User: The target is the ribosomal silencing factor RsfS: MRDLAVAALEDAKGQDIQVIDLADRSSFADYMIIVSGTSTRQVKAMSDRLIDNVRAHGIRPLGVEGAREAEWILVDLADVVVHLMLPQTRAFYNLEKLWAAPPASRSLRA
The starting minibinder is: SLEEEEAAFKVIHEAVAVYRNPNPTVKEIEEAIKASEEEVRKLKARRKVYRVRIMILEALIKELRELLEEVKAAQ

Predicted starting complex, target first:
Amino acid sequence: MRDLAVAALEDAKGQDIQVIDLADRSSFADYMIIVSGTSTRQVKAMSDRLIDNVRAHGIRPLGVEGAREAEWILVDLADVVVHLMLPQTRAFYNLEKLWAAPPASRSLRA
Amino acid sequence: SLEEEEAAFKVIHEAVAVYRNPNPTVKEIEEAIKASEEEVRKLKARRKVYRVRIMILEALIKELRELLEEVKAAQ
Repeated sequence: MRDLAVAALEDAKGQDIQVIDLADRSSFADYMIIVSGTSTRQVKAMSDRLIDNVRAHGIRPLGVEGAREAEWILVDLADVVVHLMLPQTRAFYNLEKLWAAPPASRSLRA
Repeated sequence: SLEEEEAAFKVIHEAVAVYRNPNPTVKEIEEAIKASEEEVRKLKARRKVYRVRIMILEALIKELRELLEEVKAAQ
């Protein structure tokens, strides 16, 4: 699933694709993927292409959220969770630091 | 529903805003935790599963509680 999702986001021209191994930090997902789109239109288009690609491989998303405004779309692929975001939205939430493996000074406070 | 999605995003946004504030008050942090815990409770009570929202809010609650202890210790 991880490699399929990354390939789909690359084909959709996703920027700054980051994959976070959730390891034991999540009871229901193995990986979090965070990707930037240059506009809400591209964020929406990337989300749609990701969903179409996984469906073509027999996989149905558990949920898709945030598609209306498309500043931040969440796609739940069960073992993989994908966050598609505008760059400024991504910088504000800084989810990478929330679940990244760095030591004790891990903080959303930059 | 769209209303549920918008409400959850708004709660997440406010929690992050408090966490990023360089000078948050104890009251501001406590209110953000309370709002985030209430949103988790609402999302868990629904028939539709909001796994990603709950995961984010629970992580933020943990970080806000750590921040709260730091701010209290500095008073």
Where do they meet?

Expert: The binder's first and third helices cover target strands bearing Glu65, Trp72, Leu74 and Asp76, and helices bearing Phe92, Tyr93, Leu98 and Trp99. All structures and binding effects here are computed, not measured.

User: With that design as the template, what do histidine 13 to valine and arginine 53 to leucine do?

Expert: His13, in helix 1, touches target Phe92 and Tyr93; Arg53, in helix 3, pairs with target Glu65. Predicted affinity falls. Leu53 reaches target Leu74, but the salt bridge and position 13's Phe92 contact disappear, and either loss could matter.

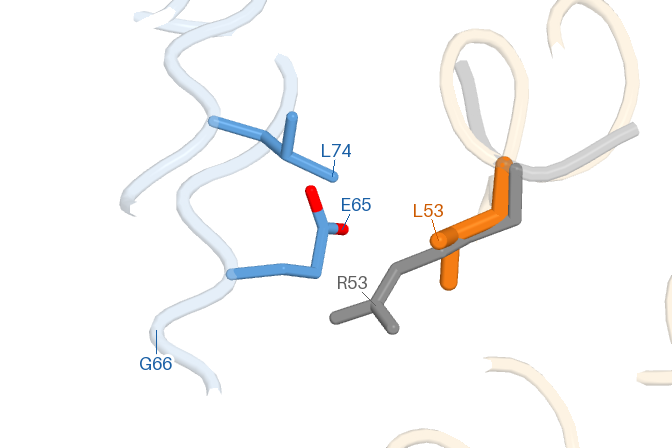
Arginine 53 to leucine near target Glu65 and Leu74, with old side chains gray, new ones orange and target residues blue. Only one of the repeated predictions is pictured each time, with dashes for its possible hydrogen bonds; the description keeps to bonds found in a majority of the models.

User: Tyrosine 50 to leucine, with leucine 67 to phenylalanine?

Expert: Loop residue Tyr50 rests on target Glu65, and Leu67, in helix 3, on target Arg109. Predicted affinity falls sharply. No reliable binding arrangement emerges, leaving the cause unclear.

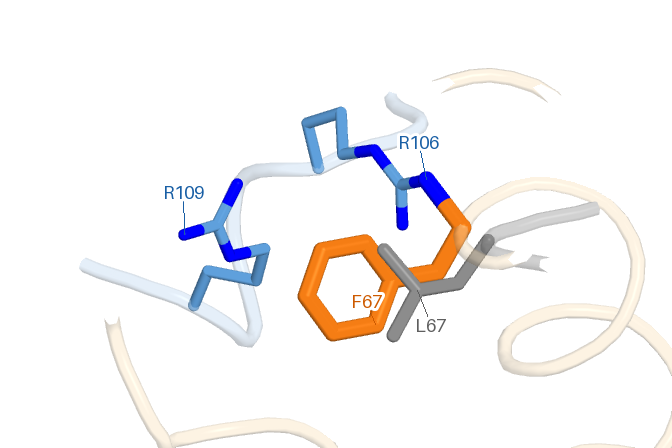
Leucine 67 to phenylalanine near target Arg106 and Arg109.

User: Leucine 2 to proline, valine 16 to serine, arginine 41 to lysine and alanine 59 to proline?

Expert: In helix 1, Leu2 grazes target Arg68 and Val16 meets target Phe92 and Tyr93. Arg41, in helix 2, has no lasting contact; Ala59, in helix 3, touches target Leu98 and Trp99. This mutant is expected to be a much weaker binder. Pro59 loses Leu98 and may distort its helix, while polar Ser16 probably suits its aromatic neighbours poorly.

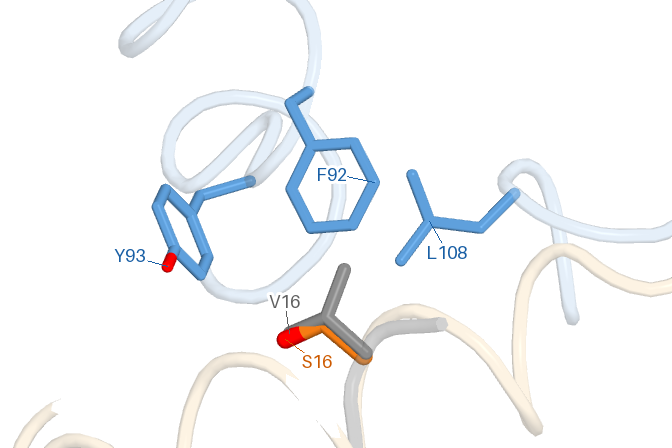
Valine 16 to serine near target Phe92 and Tyr93.

User: What about arginine 51 to tyrosine and methionine 55 to tryptophan, in helix 3?

Expert: Arg51 pairs with target Asp76 and hydrogen-bonds to the target backbone at Phe28 and Ala78. Met55 touches target Phe28, Met32 and Trp99. Predicted affinity is far lower. Trp55 reaches more residues, but Tyr51 only leans on Phe28, so the lost polar bonds are a likely cost.

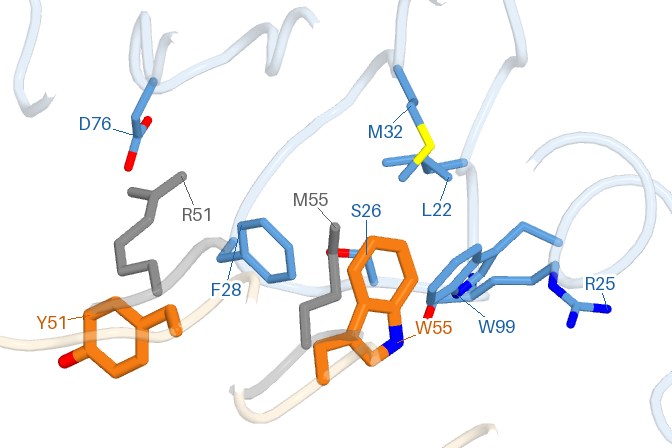
Methionine 55 to tryptophan and arginine 51 to tyrosine near target Phe28, Asp76 and Trp99.

User: Tyrosine 50 to leucine, with arginine 53 to tyrosine?

Expert: Both template residues contact target Glu65. The pair is predicted to be strongly deleterious. Both replacements still touch it, and Tyr53 adds target Leu74, but the salt bridge goes. Binder Glu5 now lies near Glu65, possibly repelling it.

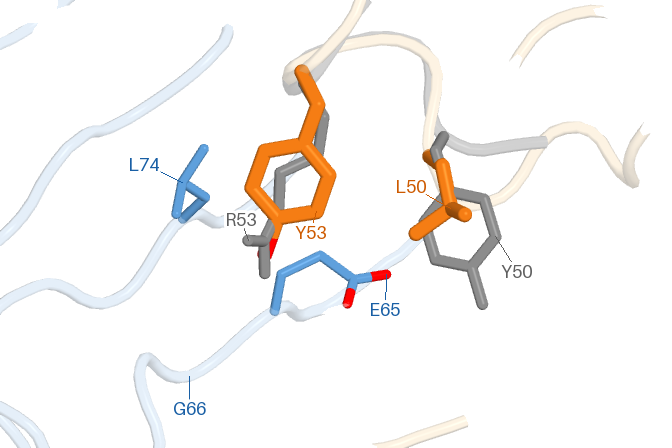
Arginine 53 to tyrosine and tyrosine 50 to leucine near target Glu65 and Leu74.

User: Glutamate 5 to aspartate and arginine 51 to isoleucine?

Expert: Glu5, in helix 1, touches target Glu65, while Arg51 pairs with target Asp76. Predicted affinity falls steeply. The complex is too uncertain to inspect, though isoleucine cannot supply arginine's charge.

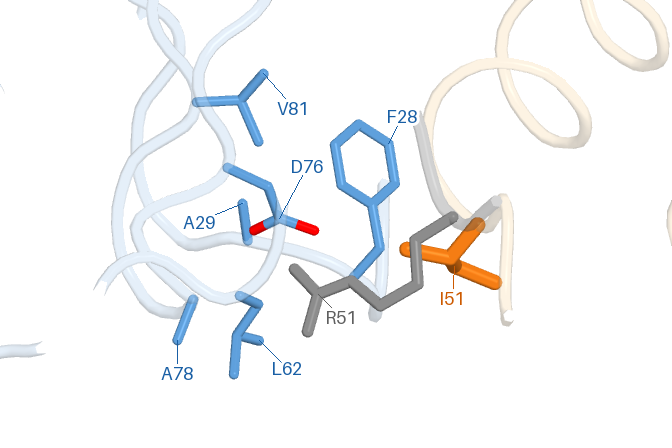
Arginine 51 to isoleucine near target Phe28 and Asp76.

User: Phenylalanine 9 to leucine, with histidine 13 to valine?

Expert: Phe9, in helix 1, covers target Gly66, Trp72 and Leu74; His13 meets target Phe92 and Tyr93. A weaker binder is expected. Val13 keeps both contacts, while Leu9 trades Gly66 and Leu74 for Tyr93, perhaps covering the strands less well than a ring.

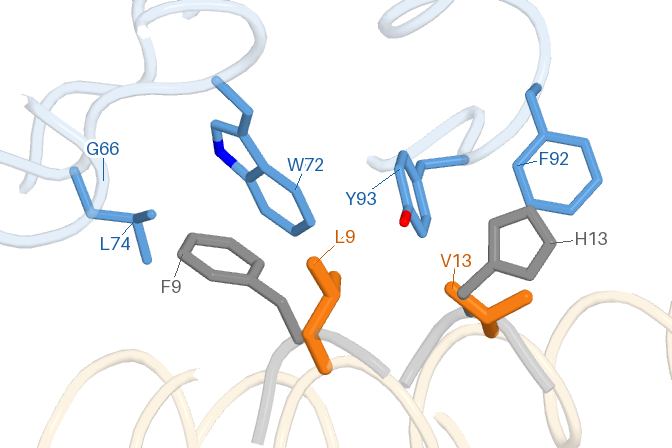
Phenylalanine 9 to leucine and histidine 13 to valine near target Trp72, Leu74 and Tyr93.

User: Histidine 13 to valine, with alanine 17 to serine?

Expert: Ala17 skims target Phe92, one turn beyond His13. Predicted affinity is much lower. Both replacements keep their contacts, though some packing elsewhere disappears. Val13 recurs in weaker mutants, perhaps because valine favors helices poorly, but it never appears alone.

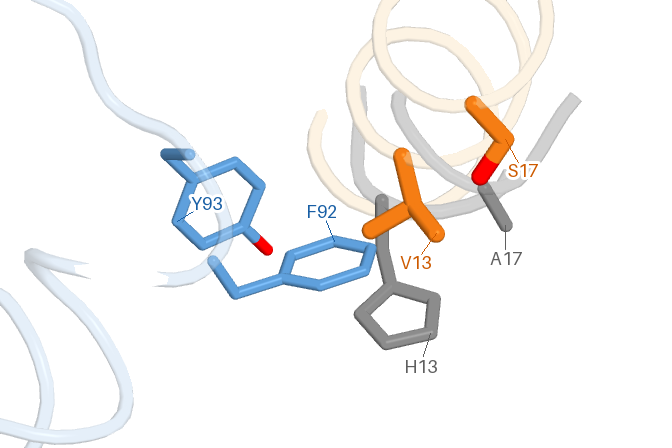
Histidine 13 to valine and alanine 17 to serine near target Phe92 and Tyr93.

User: Alanine 17 to leucine and arginine 51 to lysine?

Expert: Ala17 hardly reaches target Phe92; Arg51 bonds to target Asp76 and the nearby backbone. Predicted affinity falls. Leu17 settles against Phe92 and Lys51 preserves arginine's interactions, so the contacts don't explain the decline.

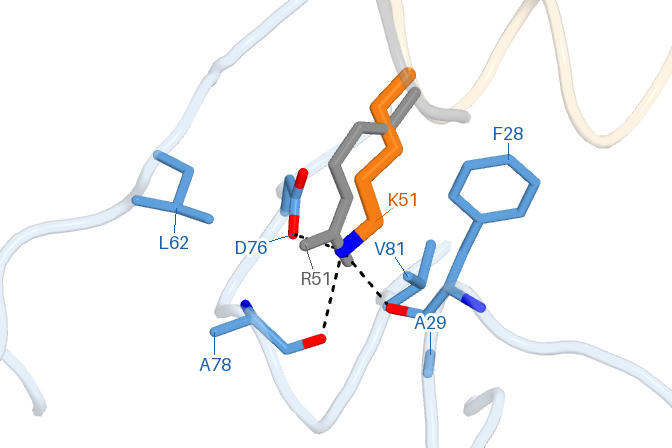
Arginine 51 to lysine near target Phe28, Asp76 and Ala78.

User: Tyrosine 19 to tryptophan and alanine 59 to leucine?

Expert: Tyr19, in helix 1, lies against target Leu108 and Arg109, and Ala59 against target Leu98 and Trp99. The combination is predicted to be neutral. Trp19 shifts to Leu98 and Leu59 keeps both partners, suggesting room for larger side chains.

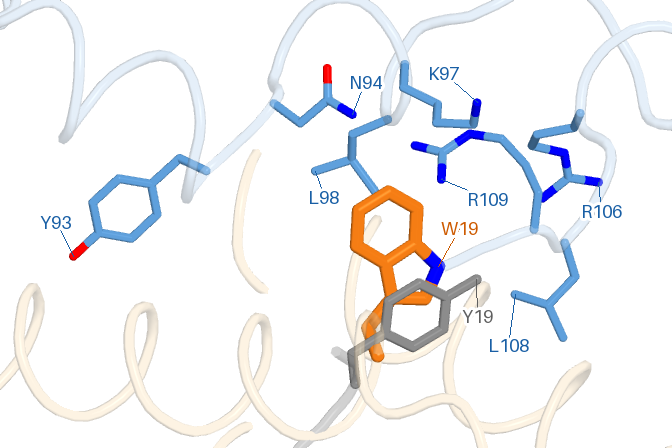
Tyrosine 19 to tryptophan near target Leu98, Leu108 and Arg109.

User: Phenylalanine 9 to tyrosine, arginine 20 to alanine, alanine 59 to glutamine and leucine 67 to tryptophan?

Expert: On the target, Phe9 covers Gly66, Trp72 and Leu74, helix 1's Arg20 bonds to Phe92's backbone, Ala59 touches Leu98 and Trp99, and Leu67 meets Arg109. Predicted affinity rises, and this becomes the template. Tyr9 keeps only Trp72, Ala20 loses contact and Trp67 stays on Arg109. Gln59 adds a hydrogen bond to Leu98's backbone, a plausible but unisolated source of the gain.

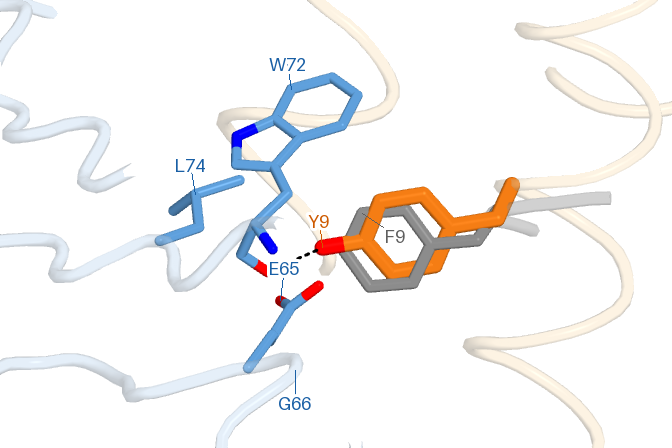
Phenylalanine 9 to tyrosine near target Gly66, Trp72 and Leu74.

User: Alanine 20 to lysine and arginine 53 to leucine?

Expert: Ala20 has no stable partner, and Arg53 pairs with target Glu65. This mutant is expected to be a stronger binder, and both substitutions carry forward. Lys20 restores the bond to target Phe92's backbone, while Leu53 touches Glu65 and target Leu74. Leu53 earlier accompanied a decline, so its neighbours or partner substitutions probably matter; the salt bridge seems dispensable here.

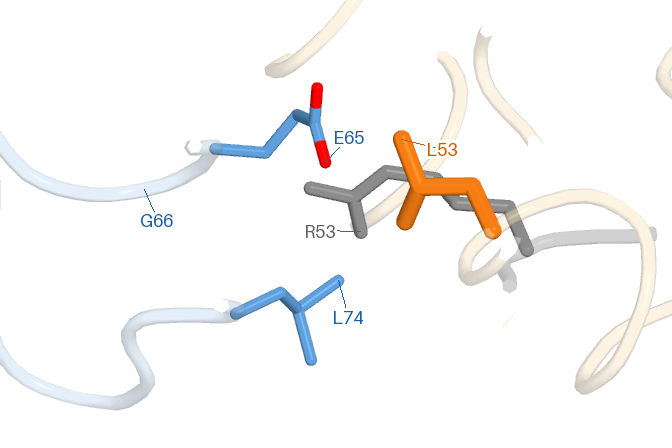
Arginine 53 to leucine near target Glu65 and Leu74.

User: Valine 52 to arginine and tryptophan 67 to phenylalanine?

Expert: Val52, in helix 3, nestles against target Leu74, Asp76 and Val81; Trp67 touches target Arg109. Predicted affinity is far lower, with no dependable model of the complex. Arginine may overcrowd valine's largely nonpolar spot, though Phe67 also featured in an earlier steep decline.

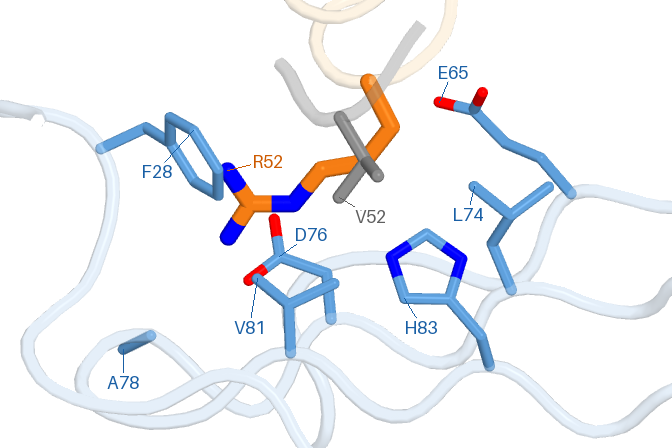
Valine 52 to arginine near target Leu74, Asp76 and Val81.

User: Tyrosine 9 to phenylalanine and tryptophan 67 to leucine?

Expert: In this template, Tyr9 covers target Glu65, Gly66, Trp72 and Leu74, hydrogen-bonding to the backbone at Glu65 and Trp72. Trp67 rests on target Arg109. These reversions are predicted to be beneficial and enter the template. Phe9 keeps the packing without those bonds, suggesting the ring is what counts. Leu67 only brushes Arg109, and binder Glu70 switches from it to target Arg106.

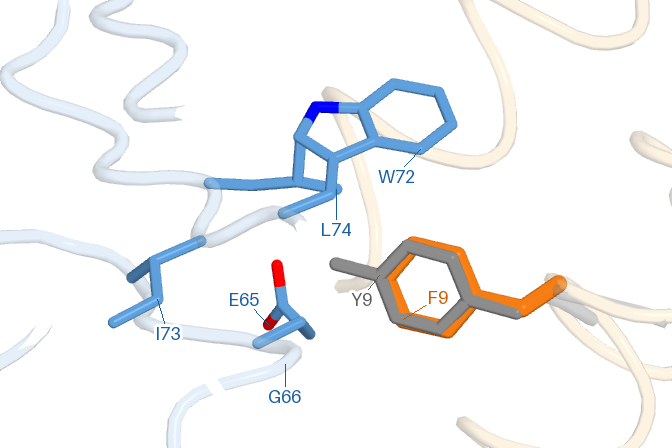
Tyrosine 9 to phenylalanine near target Glu65, Trp72 and Leu74.

User: Leucine 2 to alanine, asparagine 21 to glutamine, glutamate 63 to histidine and leucine 67 to arginine?

Expert: Leu2 touches target Arg68. Loop residue Asn21 and Leu67 graze target Arg109, while helix 3's Glu63 skims target Leu98, Ser105 and Arg106. Predicted affinity is essentially unchanged. His63 bonds to Leu98's backbone as the other three loosen or lose contact, so these positions look peripheral.

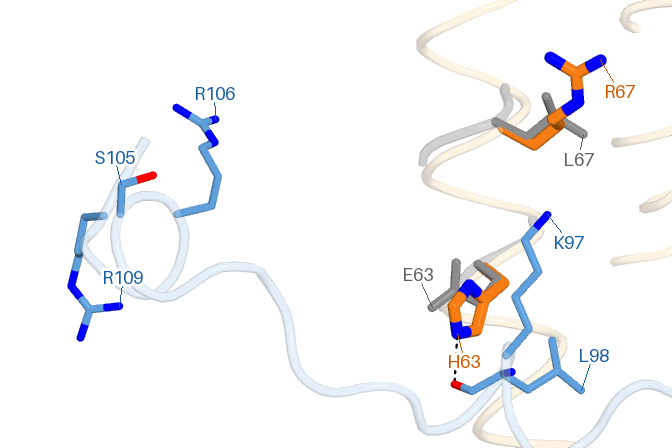
Glutamate 63 to histidine and leucine 67 to arginine near target Leu98 and Arg109.

User: Tyrosine 19 to glutamate and arginine 51 to glutamine?

Expert: Tyr19 now touches target Leu98 and Arg109, and Arg51 pairs with target Asp76. A much weaker binder is expected. No trustworthy arrangement results, but losing both a ring and a positive charge could explain it.

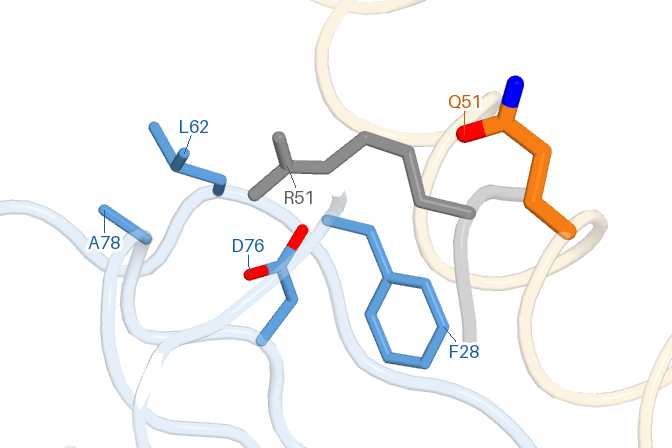
Arginine 51 to glutamine near target Phe28 and Asp76.

User: Tyrosine 50 to lysine and arginine 51 to valine?

Expert: Tyr50 rests on target Glu65; Arg51 engages target Phe28, Asp76 and Ala78. Predicted affinity falls sharply. Lys50 pairs with Glu65, but binder Lys48 stops doing so, and Val51 retains only Phe28. Losing the Asp76 pairing again looks costly.

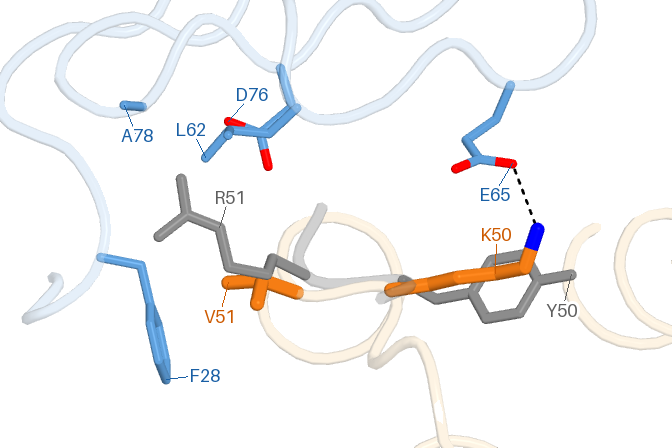
Arginine 51 to valine and tyrosine 50 to lysine near target Glu65 and Asp76.

User: Glutamate 5 to aspartate, lysine 48 to glycine, glutamine 59 to leucine and leucine 60 to tyrosine?

Expert: Glu5 bonds to target Gly66's backbone, and loop residue Lys48 pairs with target Glu65. In helix 3, Gln59 bonds to the backbone of target Leu98, which Leu60 also touches. The set is predicted to be strongly deleterious. Tyr60 keeps its contact, but all three polar interactions vanish, possibly sharing the blame.

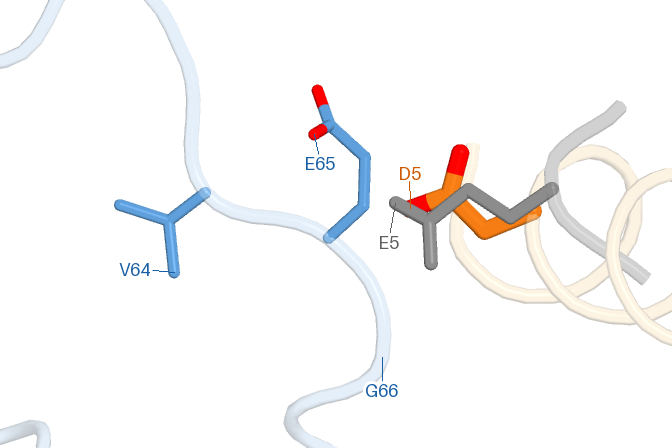
Glutamate 5 to aspartate near target Glu65 and Gly66.

User: Which design comes out best?

Expert: The template carrying Lys20, Leu53 and Gln59, whose predicted affinity is far higher than the start's: SLEEEEAAFKVIHEAVAVYKNPNPTVKEIEEAIKASEEEVRKLKARRKVYRVLIMILEQLIKELRELLEEVKAAQ

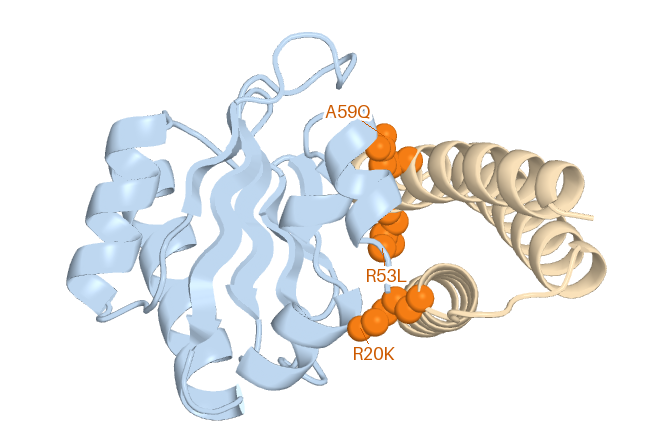
The final complex, target pale blue and binder pale orange, with side chains differing from the start as orange spheres.

User: What does this target want from a binder?

Expert: The predictions favor a nonpolar core: binder Phe9, Val52, Leu53 and Ile56 over the target strands around Leu74, Met55 against target Trp99, and His13 and Val16 against target Phe92 and Tyr93. Around it, they favor Arg51 facing target Asp76, Tyr50 beside target Glu65, and long polar side chains at 20 and 59 reaching the target backbone.

They disfavor replacing Arg51, especially with uncharged residues, as well as valine at 13, arginine at 52 and proline at 59. Substitutions always come in groups, so each individual preference remains an inference.